Interviewer: What is the starting design, and how does it sit? The target is a Bacteroides RNA polymerase sigma-70 factor of the ECF subfamily, possibly one domain of it.

Target sequence: MLPDDYYLVKQMQEHDSQLAFTHLYKKYGRAVYVLCYHYLYSAELAEDALQDIFFKIWDKRHTKDKNTPFRNFLFTIAKNHLLNILKSQHYHENVEDYVNHVIDDSSSDKEIKILKEKRLDDVQQAIRELSPQKRRVVEMKLYHNSTNQEVADKLAISVNTVKSLYTSALHDLRRILALLLFLI

Starting minibinder, 65 residues: MLEELLSMSPEEREEFIAEYREFAREFAEFVIEQSKGGLDSDEDARLFLRHLFSRPDVEEFFRRA

Folding the sequences together gives this model.
């Protein structure tokens, strides 16, 4: 059975149904607003972004492939819109400069450093949650800067097995870190 | 939209926070999975995730106006 989103999107695409669009807005609008607020930290900017994202959903409704879930369509539009804002010369310069440079003794600089250290702890915790073989591969590659061949030699496994374990471990880490980044 | 969110009862708020956390996790996984060549090679994905380090959790949203 297809999700309810599928039928709403079909009505919006094929019949230009404003009722279907309104239903999608009611279903997703609150979550999209809070997501925008999370990245933009401004009620005014989040409201503007919400409106712009849903305007783009309507405007681009005919471009969505029928096999693409609505959530992927929504997430693509939201990601690109938020990235454009974050990469604006003002926001982009502030974020990259602030994160990449040594921070002076101001209280806001101290808070950013503490948040960076917390995120590093989250990565270490995620590595500890991997299966033992995946954990060993990841630790050698990240902490010891080992090549795949060096890992293969040390663990007495093939290079292809190392590549497979590393790829699988990175997939697991991405899921664990995504959970940690949004739940905290 | 802000007034609608702030007018939620405590029960509605708890339900929404749980739903939002799942939505936000799916969004983050989407950003990561769309990263071609991994996080190390995708500046846009890295910028997006780095920005998350600077922001409080959704519960903080409901403590502020």

Designer: Every structure and binding effect here is computed, and however plausible, none is measured. The binder's first two helices cover the target around Arg30 and Leu35, with the second reaching Phe75. Its third helix lies against target Tyr39 and the stretch from Lys79 to Lys87. This design is our reference until another beats it.

Interviewer: What does Arg55Ala do?

Designer: This binder loop arginine rests against target His38 and Tyr41. Replacing it is predicted to be harmless, and the reference stays. Alanine keeps His38 and forms a backbone hydrogen bond with target Arg119, perhaps offsetting the loss of Tyr41.

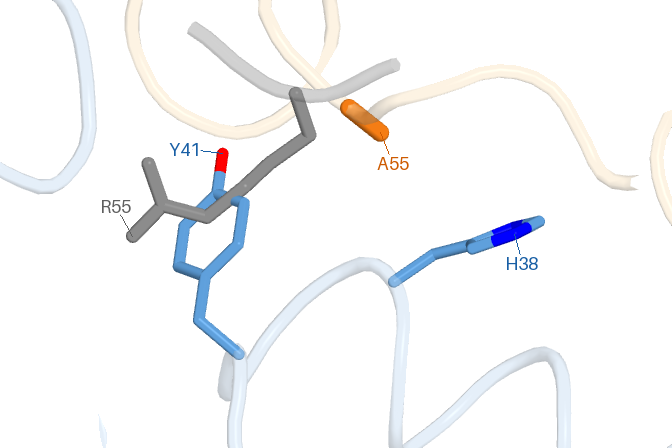
Arg55Ala near target His38 and Tyr41, with the old side chain gray, the new one orange and target residues blue. Each close-up shows one of several predicted models, with close polar atoms joined by dashes; some don't hold up in repeat predictions, and the text doesn't count them.

Interviewer: And Arg50Tyr, in the third helix?

Designer: The arginine only grazes target Glu96 and Asn100. The design comes out level. Tyrosine merely brushes target Val99, so one marginal contact seems to replace others.

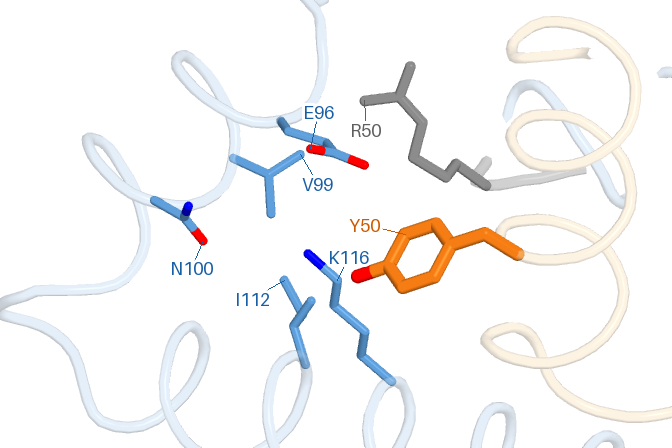
Arg50Tyr near target Glu96, Val99 and Asn100.

Interviewer: What about Leu52Tyr, in the same helix?

Designer: The leucine touches target His38, Tyr39 and Phe182. The calculation has no real preference, so leucine stays. Tyrosine loses Phe182 but keeps Tyr39 and makes a backbone hydrogen bond with His38, apparently an even trade.

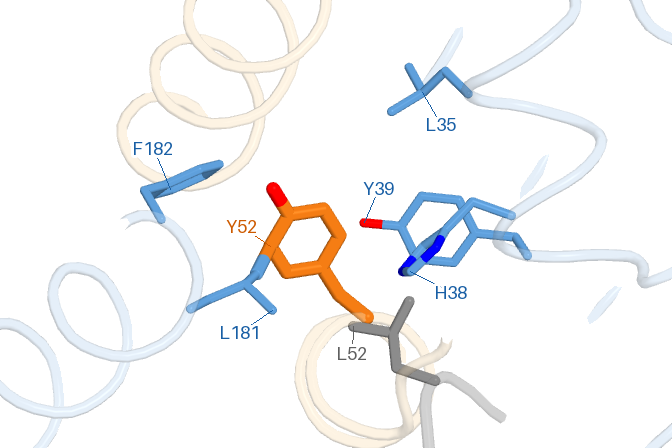
Leu52Tyr near target His38, Tyr39 and Phe182.

Interviewer: How does Phe27Leu fare?

Designer: This second-helix ring sits against target Leu35, Tyr39, Phe75 and Lys79. The substitution is predicted to strengthen binding and joins the reference. Leucine keeps only Leu35 and Phe75, but the binder shifts, and its Phe48 and Leu52 gain backbone hydrogen bonds with target Tyr39. A smaller hydrophobic side chain may let the neighboring helix settle more closely.

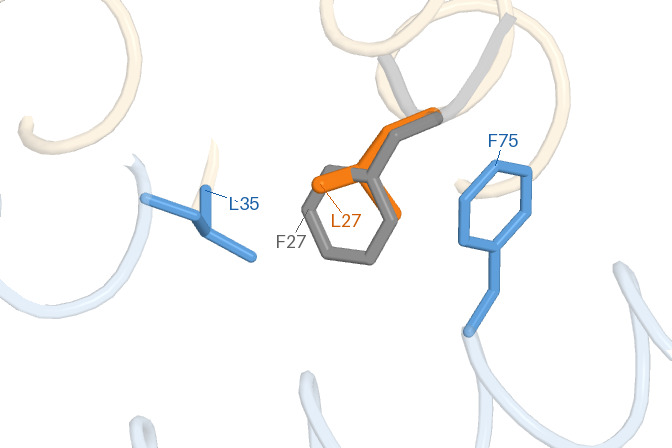
Phe27Leu beside target Leu35 and Phe75.

Interviewer: With Leu27 in place, what does Asp40Met do?

Designer: The aspartate, in the loop before the third helix, has no lasting partner on the target. This design comes out ahead in the prediction and becomes the reference. Methionine reaches target Lys79. Lysine has a long hydrocarbon stem beneath its charge, which probably suits a flexible, nonpolar neighbor.

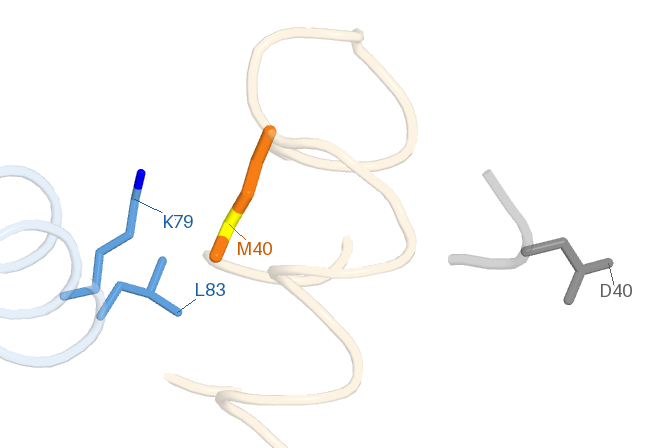
Asp40Met beside target Lys79 and Leu83.

Interviewer: What happens with Arg50Phe?

Designer: In this reference, the arginine makes no consistent contact. Predicted binding is about the same, so it stays. Phenylalanine meets target Ala178, while binder Leu52 loses a backbone hydrogen bond with target His38. Neither aromatic residue tried here seems to offer a net gain.

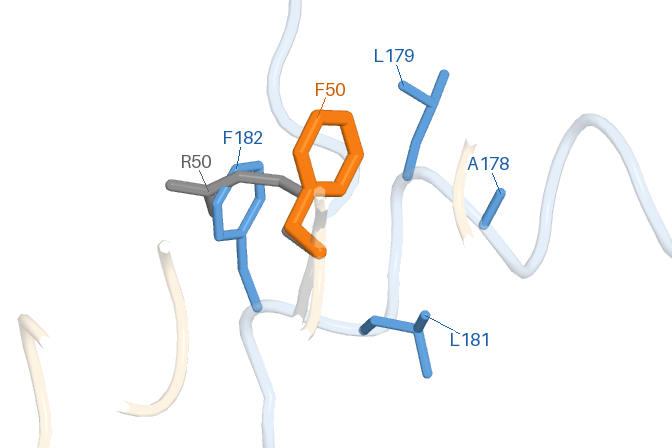
Arg50Phe near target Ala178, Leu181 and Phe182.

Interviewer: And Arg55Ala on this reference?

Designer: The arginine now just skims target His38. Again the substitution is predicted to be harmless and is not kept. Alanine touches His38 and binder Tyr20 gains a hydrogen bond to it, but binder His51 and Leu52 lose their backbone bonds there. These changes may cancel.

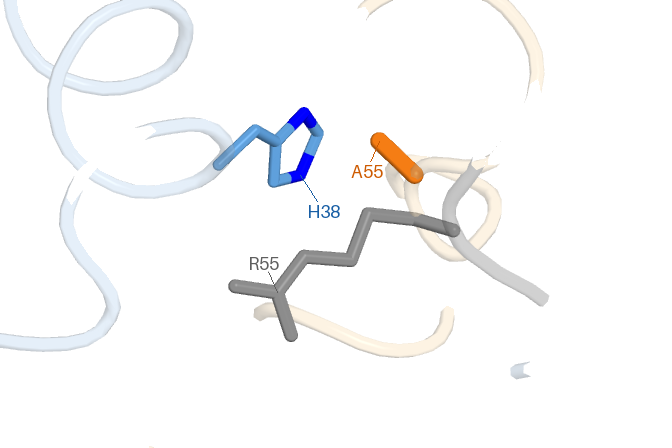
Arg55Ala beside target His38.

Interviewer: What about Arg13Met, early in the second helix?

Designer: That arginine has no regular contact with the target. The design ties with the reference. Methionine reaches target Arg175, and other contacts appear as the binder moves, so the contacts alone don't explain the tie.

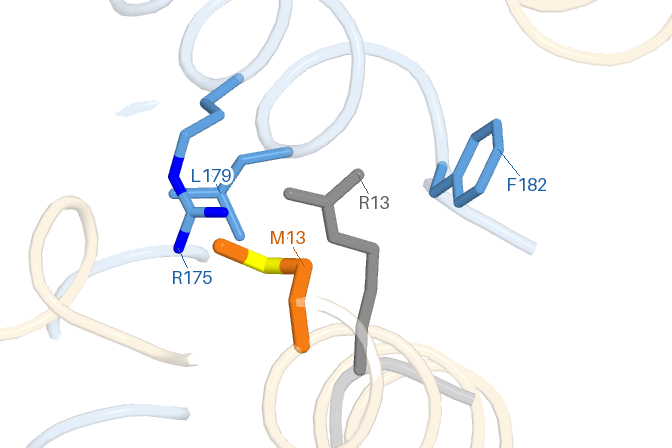
Arg13Met near target Arg175, Leu179 and Phe182.

Interviewer: How does Ser54Leu compare?

Designer: This loop serine lacks a stable target partner, and the calculation is indifferent to the swap. Leucine finds no partner either, so its added hydrophobic surface presumably goes unused.

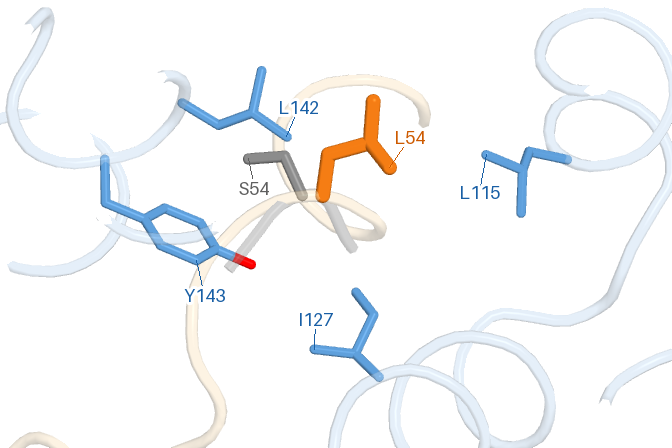
Ser54Leu with target Leu115, Ile127, Leu142 and Tyr143.

Interviewer: And Arg13Lys?

Designer: The arginine still has no hold on the target, and the prediction hardly moves. Lysine keeps the positive charge and is equally unengaged. Together with the methionine result, that suggests a tolerant position.

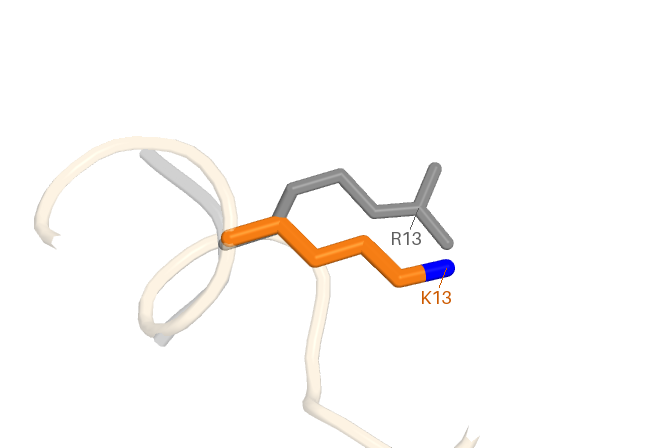
Arg13Lys, with no target residue close enough to draw.

Interviewer: What does Phe16Gly + Asp44Val do?

Designer: Phe16, in the binder's second helix, covers target Arg30, Ala31 and Val34. Asp44, in its third, touches target Leu83 and forms a salt bridge with Lys87. The pair is predicted to weaken binding greatly and is dropped. The binder can no longer be placed reliably, so new contacts are unknown. Glycine removes a large hydrophobic surface and tends to destabilize helices, while valine cannot form the salt bridge. Either or both could be responsible.

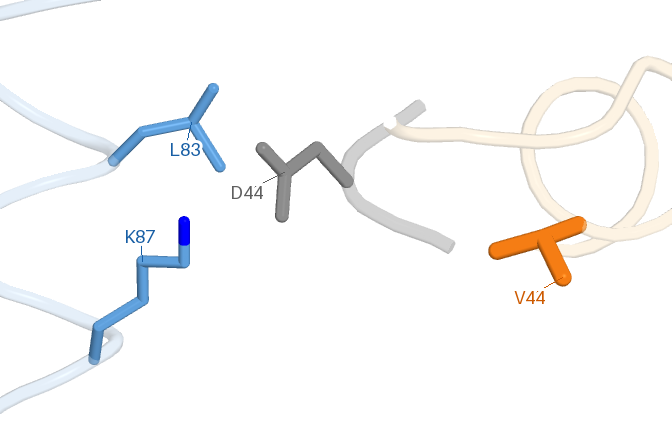
Asp44Val overlaid on the reference pose, near target Leu83 and Lys87.

Interviewer: What about Phe62Leu, in the fourth helix?

Designer: The phenylalanine makes no persistent target contact. The design comes out even in the prediction, leaving the reference unchanged. Leucine meets target Arg174 and Leu177, though it is unclear why this brings no benefit.

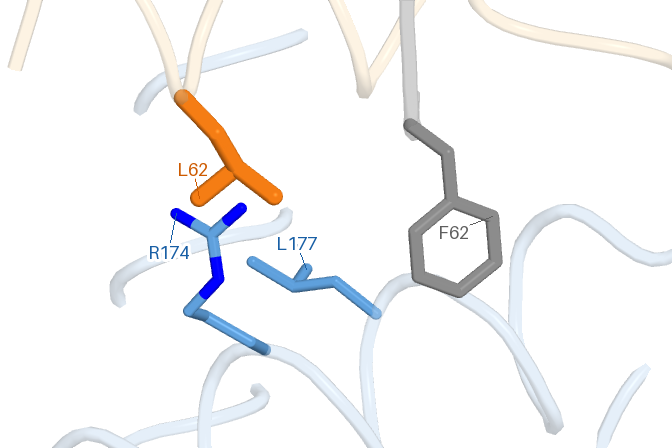
Phe62Leu beside target Arg174 and Leu177.

Interviewer: And Ile17Lys?

Designer: This second-helix isoleucine has no settled partner on the target. The substitution is predicted to be harmless, with no gain to carry forward. Lysine also stays unengaged, probably leaving its charge exposed to water.

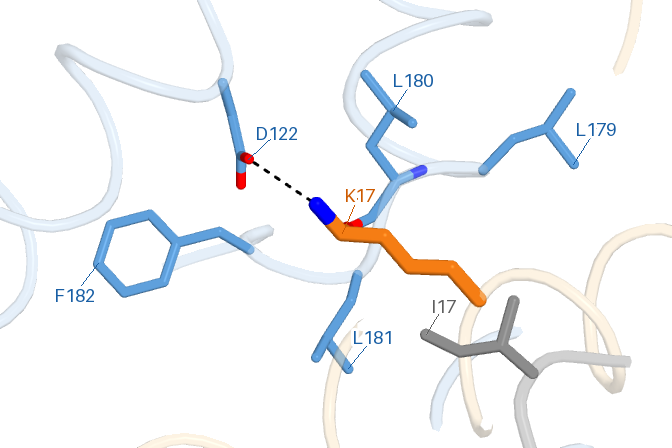
Ile17Lys with target Asp122, Leu179 and Phe182.

Interviewer: How does Gly37Arg + Arg46Leu fare?

Designer: Neither Gly37, in the binder's second helix, nor Arg46, in its third, reliably touches the target. The pair is favored by the calculation, and both enter the reference. Arg37 remains free, while Leu46 meets target Leu170. Binder Asp42 also reaches Leu170, and binder Pro56 regains target Tyr41 and a backbone hydrogen bond with His38. Leucine plausibly suits this nonpolar patch near target Arg174 better than a positive charge does, and replacing glycine may steady the helix. Neither substitution appears alone, so the credit cannot be divided.

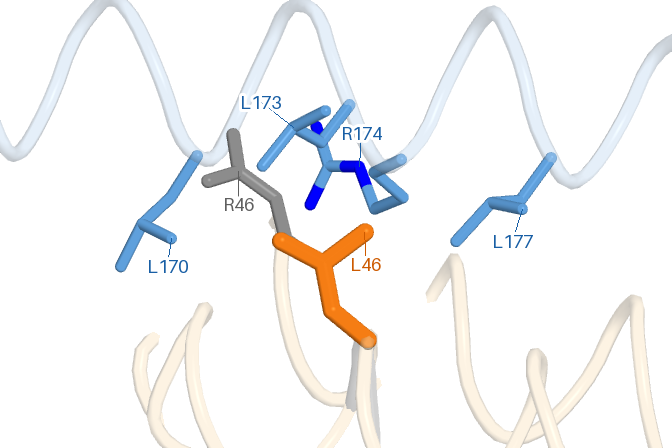
Arg46Leu near target Leu170, Leu173, Arg174 and Leu177.

Interviewer: What does Asp42Leu do?

Designer: This third-helix aspartate touches target Leu170 and forms a salt bridge with Arg174. Predicted binding is essentially unchanged, so it stays. Leucine lies against both residues, and its nonpolar contact may make up for the lost charge pair.

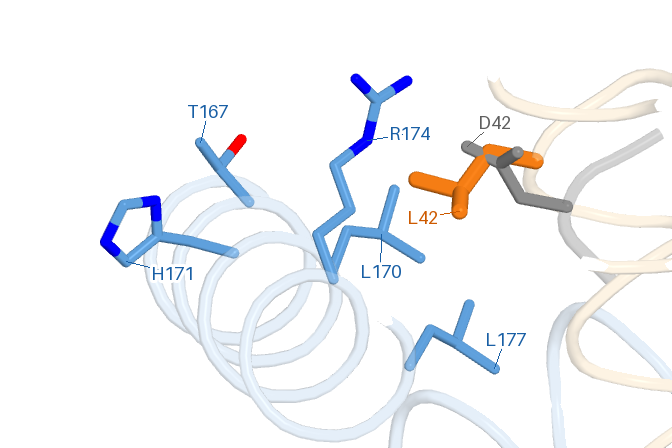
Asp42Leu near target Leu170 and Arg174.

Interviewer: Which design is best overall?

Designer: The one carrying Phe27Leu + Gly37Arg + Asp40Met + Arg46Leu. It comes out far ahead of the start in the prediction, with a confidently modelled interface.

Final sequence: MLEELLSMSPEEREEFIAEYREFARELAEFVIEQSKRGLMSDEDALLFLRHLFSRPDVEEFFRRA

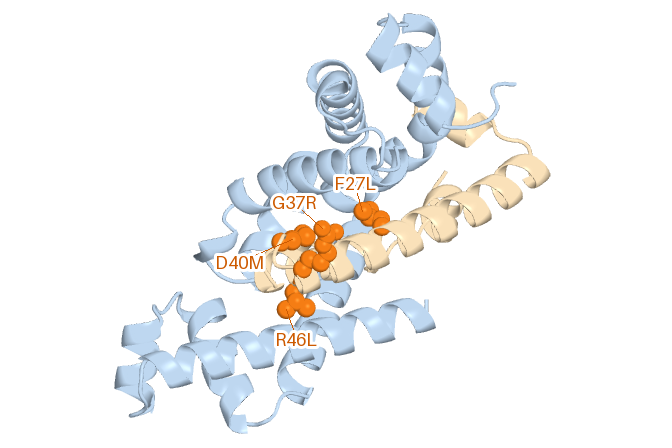
The final complex, with the target pale blue, the binder pale orange and side chains that differ from the start as orange spheres.

Interviewer: So what does this target want from a binder?

Designer: The predictions favor a broad hydrophobic face bordered by acidic residues. Binder Phe16, Tyr20, Phe23 and Phe30 cover the target helices bearing Ala31 and Phe75. Binder Phe48, His51 and Leu52 engage target His38 and Tyr39, partly through backbone hydrogen bonds. Binder Glu4, Glu26, Asp42 and Asp44 pair with target Arg30, Arg71, Arg174 and Lys87, respectively, although leucine serves about as well at 42. Most of these roles are inferred from contacts alone.

The comparisons favor leucine over phenylalanine at binder position 27, methionine at 40 against target Lys79, and arginine at 37 together with leucine at 46. They show little to gain from the substitutions tried at 13, 17, 50, 52, 54, 55 and 62, even where new contacts form. What they argue strongly against is giving up the aromatic ring at 16 and the acid at 44 together.